# Side-chain replacements in an antibody Fv modelled against bear prostate and testis expressed protein 1

This site on prostate and testis expressed protein 1, from bears (Ursidae), poses a mixed chemical problem. Much of it is loop, where exposed backbone, hydrophobic side chains and charges of both signs all need suitable partners. All structures and binding changes here are a computational model's predictions, and none is measured.

Target sequence: MTDIVQCRMCHIQFPGERCSRGRGICTAAEDEGCMTGRIFKKDGTLWLTFMGCLKNCANVDKIKWSVYWVKFRCCRGYDLCNEIL

Starting Fv: VH: EVQLQQSGPELVKPGASVKMSCKASGYTSTSSATHWNKQSHGKSLEWIGYIFPSGDDTGYNHKFKGKATLTVDKSSSTAYMDVRTLTSEDSAVYYCGREYRYSGYYWGQGTTLTVSS VL: DVLMTQTPLSLPVSLGDQASISCRSSQTYDDPDVKNYVEWYLQKPGQSPKLLIYKTSNRFSGVPDRFSGSGSGTDFTLKISRVEAEDLGVYYCFQRLRRQFTFGGGTKLEIK

Co-folded model of the target and the binder:
Amino acid sequence: MTDIVQCRMCHIQFPGERCSRGRGICTAAEDEGCMTGRIFKKDGTLWLTFMGCLKNCANVDKIKWSVYWVKFRCCRGYDLCNEIL
Amino acid sequence: EVQLQQSGPELVKPGASVKMSCKASGYTSTSSATHWNKQSHGKSLEWIGYIFPSGDDTGYNHKFKGKATLTVDKSSSTAYMDVRTLTSEDSAVYYCGREYRYSGYYWGQGTTLTVSS
Amino acid sequence: DVLMTQTPLSLPVSLGDQASISCRSSQTYDDPDVKNYVEWYLQKPGQSPKLLIYKTSNRFSGVPDRFSGSGSGTDFTLKISRVEAEDLGVYYCFQRLRRQFTFGGGTKLEIK
Repeated sequence: MTDIVQCRMCHIQFPGERCSRGRGICTAAEDEGCMTGRIFKKDGTLWLTFMGCLKNCANVDKIKWSVYWVKFRCCRGYDLCNEIL
Repeated sequence: EVQLQQSGPELVKPGASVKMSCKASGYTSTSSATHWNKQSHGKSLEWIGYIFPSGDDTGYNHKFKGKATLTVDKSSSTAYMDVRTLTSEDSAVYYCGREYRYSGYYWGQGTTLTVSS
Repeated sequence: DVLMTQTPLSLPVSLGDQASISCRSSQTYDDPDVKNYVEWYLQKPGQSPKLLIYKTSNRFSGVPDRFSGSGSGTDFTLKISRVEAEDLGVYYCFQRLRRQFTFGGGTKLEIK
């Protein structure tokens, strides 16, 4: 079972909707993982989701960005694993 | 060069648990998943699950969920599989496998599990 | 569950013959941009399996060029252009569709 994995790519996805911009597939390189990033408003509600391949992908729970905060999740185990992160 | 050394054969009684190991030697990689597969005598391979060295990315065949538990010890480059509530249907050879970049894909030699009353 | 149907179950050949092994998946991806990849393994008697082909058609390092893989969607094929004695054993296809990782039932390649 080789480690080669296909990841969902999406530049912008609004809550409850399909990908609005940049829907596609990226193939993760040997040092990459599949990523899903989420941007939350101050009150904790989801604003945007984005997905792709990320070099040295690591889970990050809270990156503060003005009145927003960002959460990253990573996976590599199977194709499109980042669709359900 | 990479070798996957699996723990030795096990003879156990029904209802017991067993924990088998898969140790990588000769090269350490922190990025490759270890996969586990079951092969009953004279039958095809069944995929059990995978675990990455972080321990945070795992996946299981639904057939083995609750039956097998995968863990890793990052410091020793050793993956473990715990199989619980053994029955005669669990008698098989169990393989671990791992990709090592530029060296190929390697399977361990297998661990034979015999569950007998 | 995704089924991998592998045919034939037994394939007797003479040395130097071409051999062809088929696998068919019961499912594939809905998204046309996502590829359904298979891997091919050879298990010789008394040995653990060895990888031959990944991503449907790529030979793994050290695998002779007489081995070739092809296919897409649900239908996949392994060909051996000139069977040698060292090619004997059981061949398995393997797919990784959406965490439903499954092996085919195996094809025993044996010399007549």

Numbering is sequential along each chain. Binder residues carry VH or VL, and all others belong to the target. Each variant is built on and compared with the incumbent, the best design so far.

## The Met1 pocket and the Arg76 loop

The first variant has aspartate in place of VH Phe52 and tyrosine in place of VL Phe94. The modelled interface deteriorates sharply. The original rings rest on Arg76 and Gly77, and on Met1, respectively. Both positions become more polar, but no reliable pose emerges to show which matters.

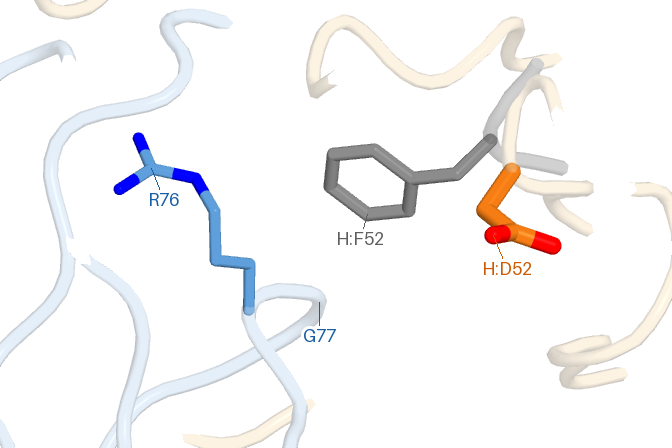
Aspartate in place of VH Phe52, overlaid on the earlier pose near Arg76 and Gly77, with the old side chain gray, the new orange and target residues blue. Dashes in these pictures mark polar contacts in a single prediction; a bond that most other predictions lack is treated as absent in the text.

With phenylalanine in place of VL Arg96, the modelled interface deteriorates severely. Arginine hydrogen-bonds to the backbone of Thr2 and Ile4. A phenyl ring cannot, which may be why the variant finds no dependable pose.

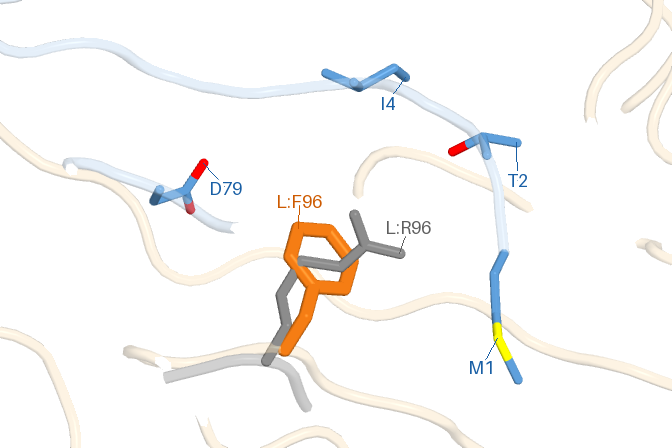
Phenylalanine in place of VL Arg96, with Met1, Thr2, Ile4 and Asp79.

Glutamate in place of VH Asp57, with threonine in place of VL Tyr29, improves the modelled interface. The longer acid keeps the hydrogen bond to Arg76's backbone, adds one to Gly77's, and packs against Cys75 and Arg76. Threonine gives up tyrosine's bond to Asp79. Extra reach plausibly helps, though neither replacement is tested alone. Both enter the incumbent.

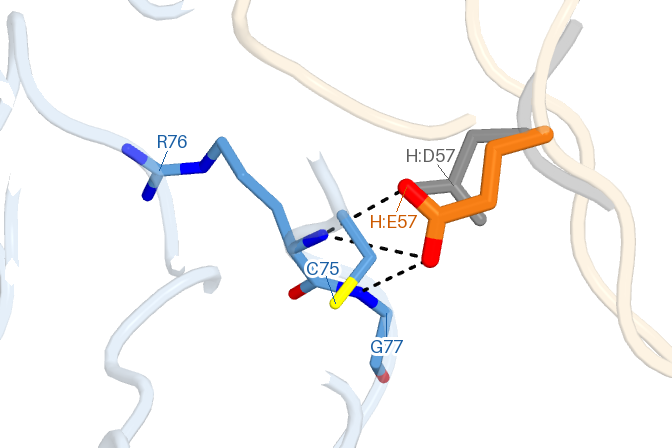
Glutamate in place of VH Asp57, with Cys75, Arg76 and Gly77.

Valine in place of VL Arg96 brings a large deterioration of the modelled interface. The hydrogen bonds to Thr2 vanish, valine only grazes Tyr78, and VL Arg98 loses Leu80 and Glu83. Together with the phenylalanine result, this suggests a need for a long hydrogen-bond donor.

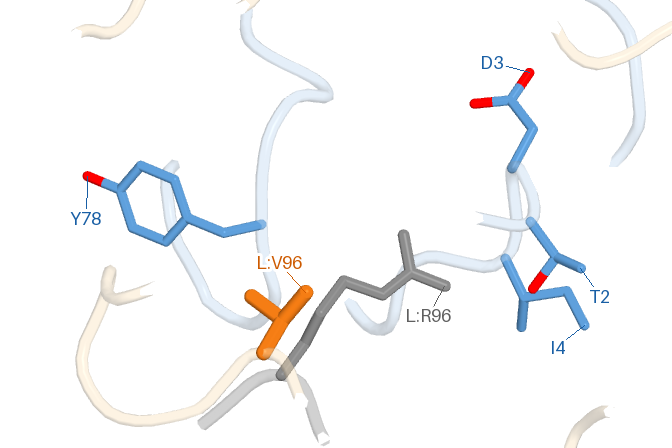
Valine in place of VL Arg96, with Thr2, Asp3, Ile4 and Tyr78.

Given phenylalanine in place of VH Tyr105 and leucine in place of VL Phe94, the modelled interface deteriorates greatly. Both original rings pack on Met1, and the tyrosine also hydrogen-bonds to its backbone. No convincing pose results, leaving the cause unresolved.

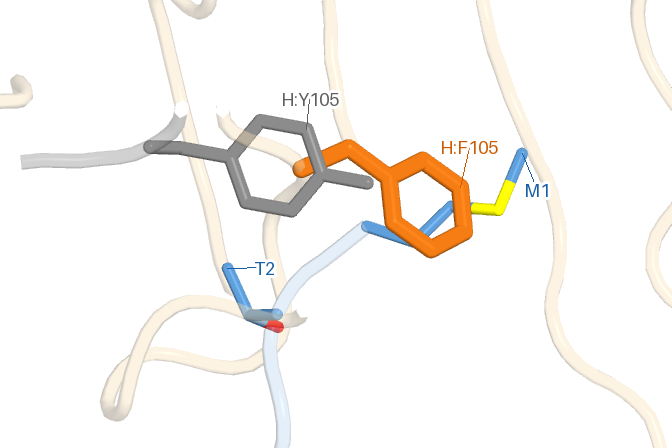
Phenylalanine in place of VH Tyr105, overlaid on the earlier pose near Met1 and Thr2.

## Around Asp3, Ile4 and Tyr78

Asparagine in place of VH Tyr50 accompanies arginine in place of VH Glu99, and the modelled interface deteriorates. Asparagine loses tyrosine's contact with Gly77, as does VH Phe52. Arginine leaves glutamate's position against Thr2 and Asp3 and lies against Glu30. Lost packing may outweigh any relief of repulsion with Asp3.

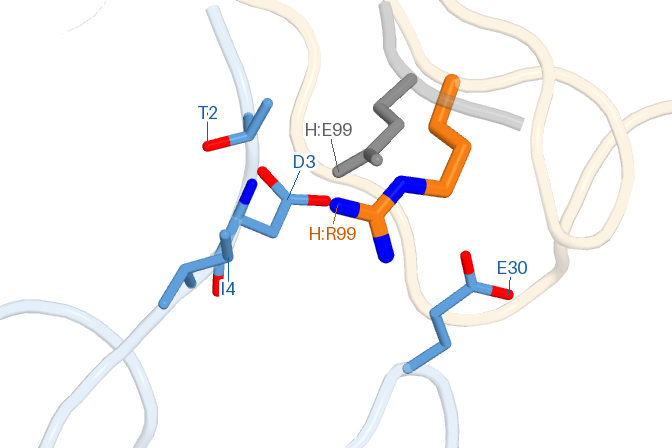
Arginine in place of VH Glu99, with the old binder overlaid on the new pose near Thr2, Asp3, Ile4 and Glu30.

Leucine in place of VL Tyr37 and tyrosine in place of VL Lys55 cause the modelled interface to deteriorate. Local contacts offer little explanation: VL 37 still brushes Gln6 and VL 55 still meets Ile4. Elsewhere, VL Arg98 releases Leu80 and Glu83.

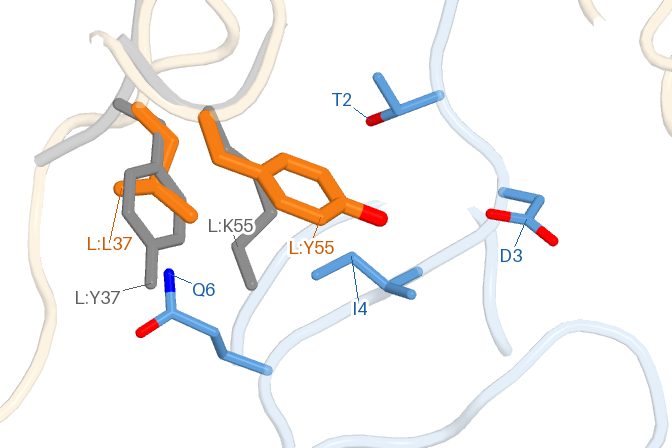
Leucine in place of VL Tyr37 and tyrosine in place of VL Lys55, with Ile4 and Gln6.

Lysine in place of VL Val34, with leucine in place of VL Phe101, makes the modelled interface deteriorate steeply. Valine sits against Ile25 and Leu80, and phenylalanine against Tyr78. A charge beside hydrophobic residues or the missing ring could explain the absence of a reliable pose.

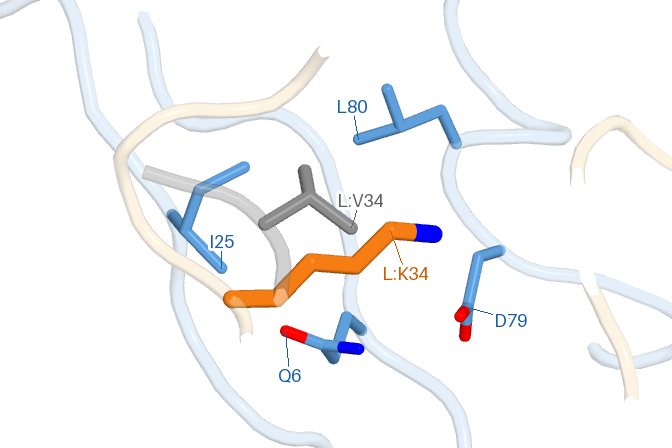
Lysine in place of VL Val34, overlaid on the earlier pose near Ile25 and Leu80.

Phenylalanine in place of VL Arg99 produces a large deterioration in the modelled interface. Both side chains pack against Tyr78, so the contacts do not account for it.

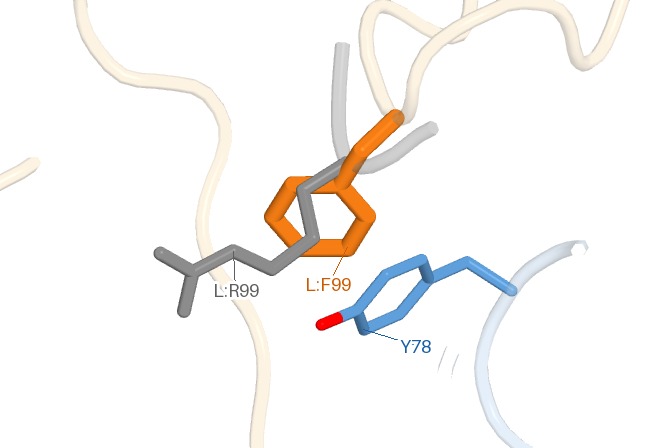
Phenylalanine in place of VL Arg99, with Tyr78.

## The Met1–Asp3 segment

With valine in place of VH Tyr105 and serine in place of VL Arg99, the modelled interface improves. Valine still touches Met1, without tyrosine's backbone hydrogen bond, and serine still touches Tyr78. Smaller side chains may fit more easily, but their contributions cannot be separated. Both are carried forward.

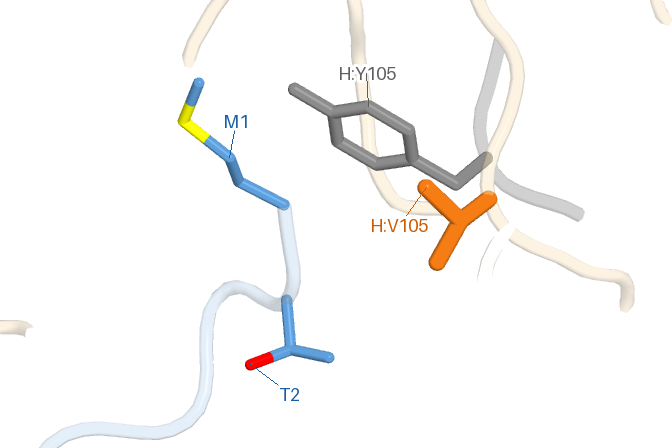
Valine in place of VH Tyr105, with Met1 and Thr2.

Alanine in place of VH Glu99 improves the modelled interface. Glutamate hydrogen-bonds to Asp3's backbone but holds a negative charge near that acid. Alanine forfeits the bond and keeps the packing on Thr2 and Asp3. The likely benefit is removing repulsion while retaining the contacts that arginine abandoned. Alanine joins the incumbent.

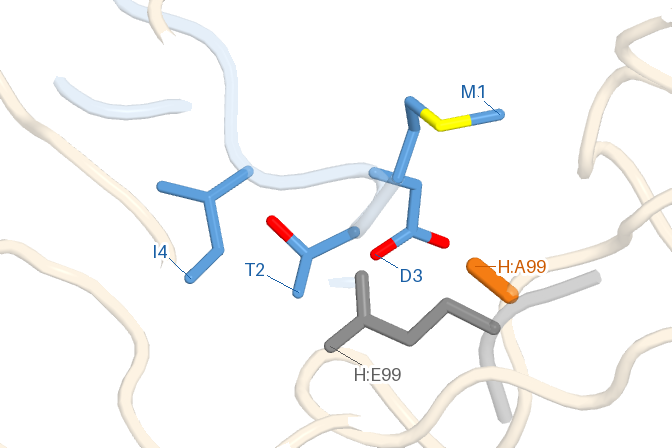
Alanine in place of VH Glu99, with Thr2 and Asp3.

Lysine in place of VH His35 and arginine in place of VH Val105 lead the modelled interface to deteriorate. Both form salt bridges with Asp3, at the expense of histidine's packing on Met1 and valine's on Met1 and Thr2. Charge pairing apparently fails to repay that loss.

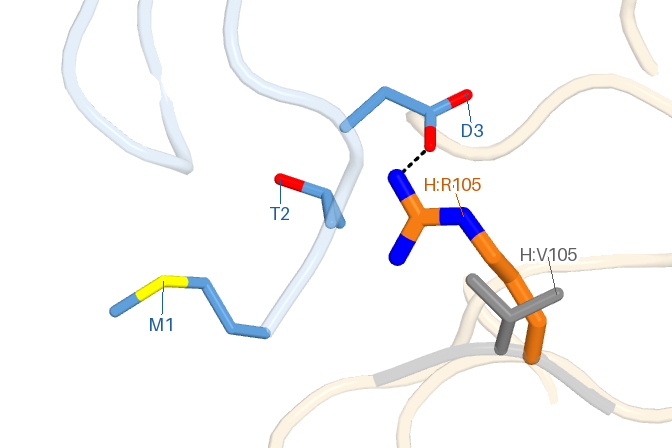
Arginine in place of VH Val105, with Met1, Thr2 and Asp3.

## The rim of the site

Tyrosine in place of VL Arg98 makes the modelled interface deteriorate. Contact with Leu80 survives, but the neutral ring cannot form arginine's salt bridge with Glu83, the probable cost.

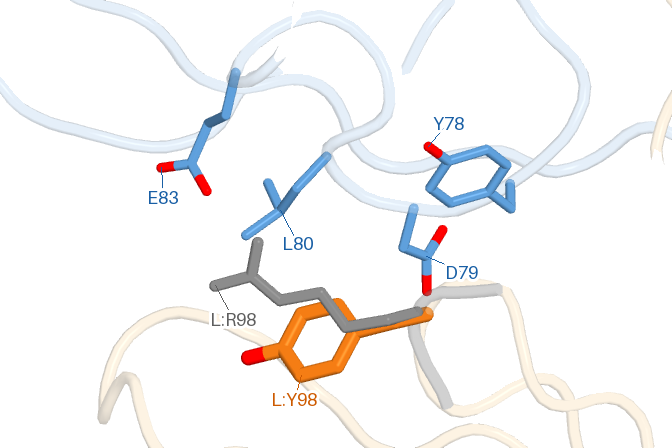
Tyrosine in place of VL Arg98, with Leu80 and Glu83.

Lysine in place of VH Ser32, with arginine in place of VH Tyr102, leaves the modelled interface essentially unchanged. Serine has no stable contact in the incumbent, whereas lysine pairs with Asp3 and Glu30. Arginine keeps the bond to Ala28's backbone but loses tyrosine's packing on Ile4, Ala29 and Glu30, and VL Arg98 loses its contacts. Gains and losses may cancel, and the incumbent stays.

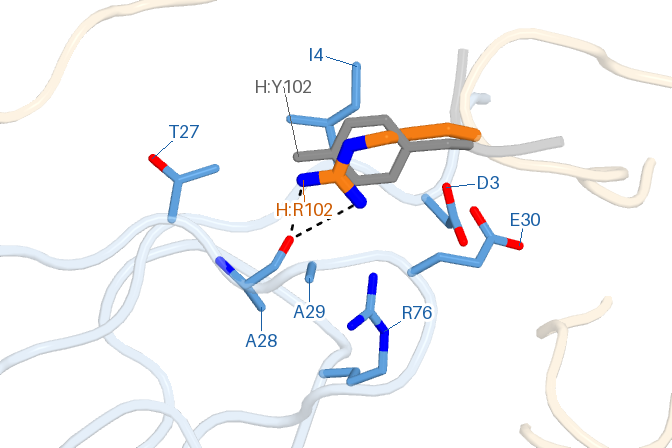
Arginine in place of VH Tyr102, with Ile4, Ala28, Ala29 and Glu30.

Under tyrosine in place of VH Glu57, the modelled interface deteriorates. A hydrogen bond to Cys74's backbone replaces glutamate's packing and its bonds to Arg76 and Gly77. The rigid ring seems less suited to following this loop.

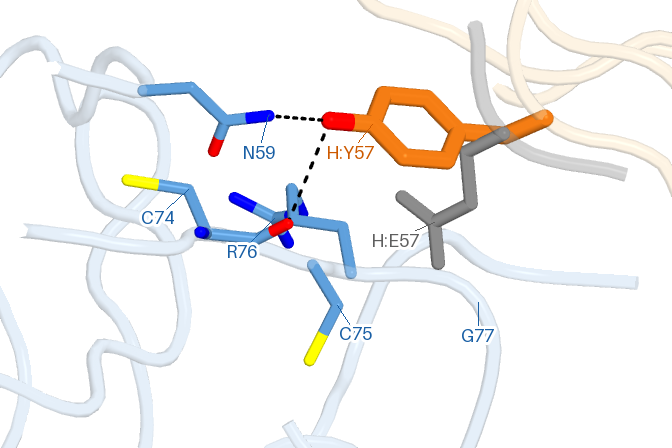
Tyrosine in place of VH Glu57, with Cys74, Cys75, Arg76 and Gly77.

With asparagine in place of VL Asp33 and tyrosine in place of VL Phe94, the modelled interface holds about level, and neither is adopted. Aspartate's packing on Ile25 fades to light contact with Gln6 and Ile25, while tyrosine keeps Met1. This tolerance points toward VH Asp52 as the first variant's problem, although the backgrounds differ.

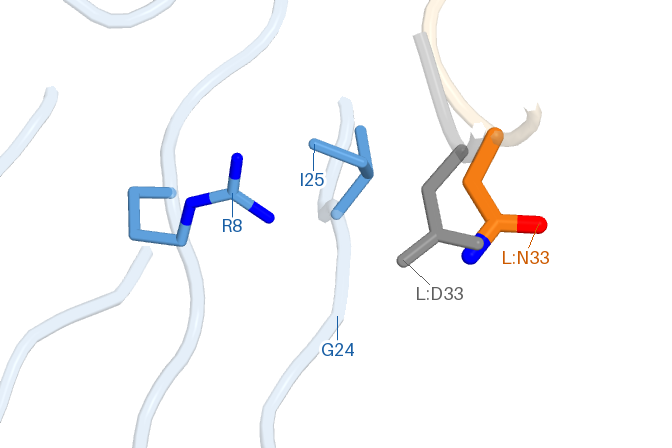
Asparagine in place of VL Asp33, with Arg8, Gly24 and Ile25.

## The resulting complex

The best design carries VH Glu57, Ala99 and Val105 with VL Thr29 and Ser99. Its modelled interface is greatly improved over the start, though predicted with only moderate confidence.

Final Fv: VH: EVQLQQSGPELVKPGASVKMSCKASGYTSTSSATHWNKQSHGKSLEWIGYIFPSGDETGYNHKFKGKATLTVDKSSSTAYMDVRTLTSEDSAVYYCGRAYRYSGVYWGQGTTLTVSS VL: DVLMTQTPLSLPVSLGDQASISCRSSQTTDDPDVKNYVEWYLQKPGQSPKLLIYKTSNRFSGVPDRFSGSGSGTDFTLKISRVEAEDLGVYYCFQRLRSQFTFGGGTKLEIK

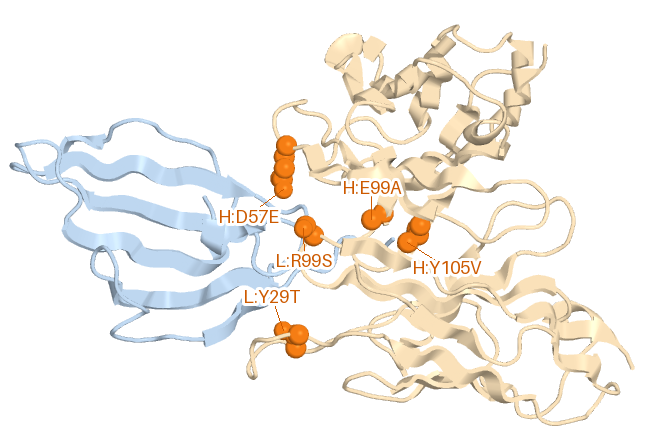
The whole final complex, with the target pale blue, the binder pale orange and changed side chains as orange spheres.

The predictions favor enclosing Met1 with largely uncharged side chains: VH His35, Val105 and Trp107, and an aromatic at VL 94. They favor hydrogen bonds to the adjoining backbone, notably from VL Arg96, and a small neutral residue at VH 99 beside Asp3.

Around this center, they favor glutamate at VH 57 for the Arg76–Gly77 backbone and arginine at VL 98 for Glu83. The rings at VH 50, VH 52 and VL 101 and hydrophobic VL Val34 appear worth keeping, on evidence from paired replacements only. They disfavor nonpolar residues at VL 96, phenylalanine at VL 99, an acid at VH 99, and salt bridges gained at the expense of Met1 packing.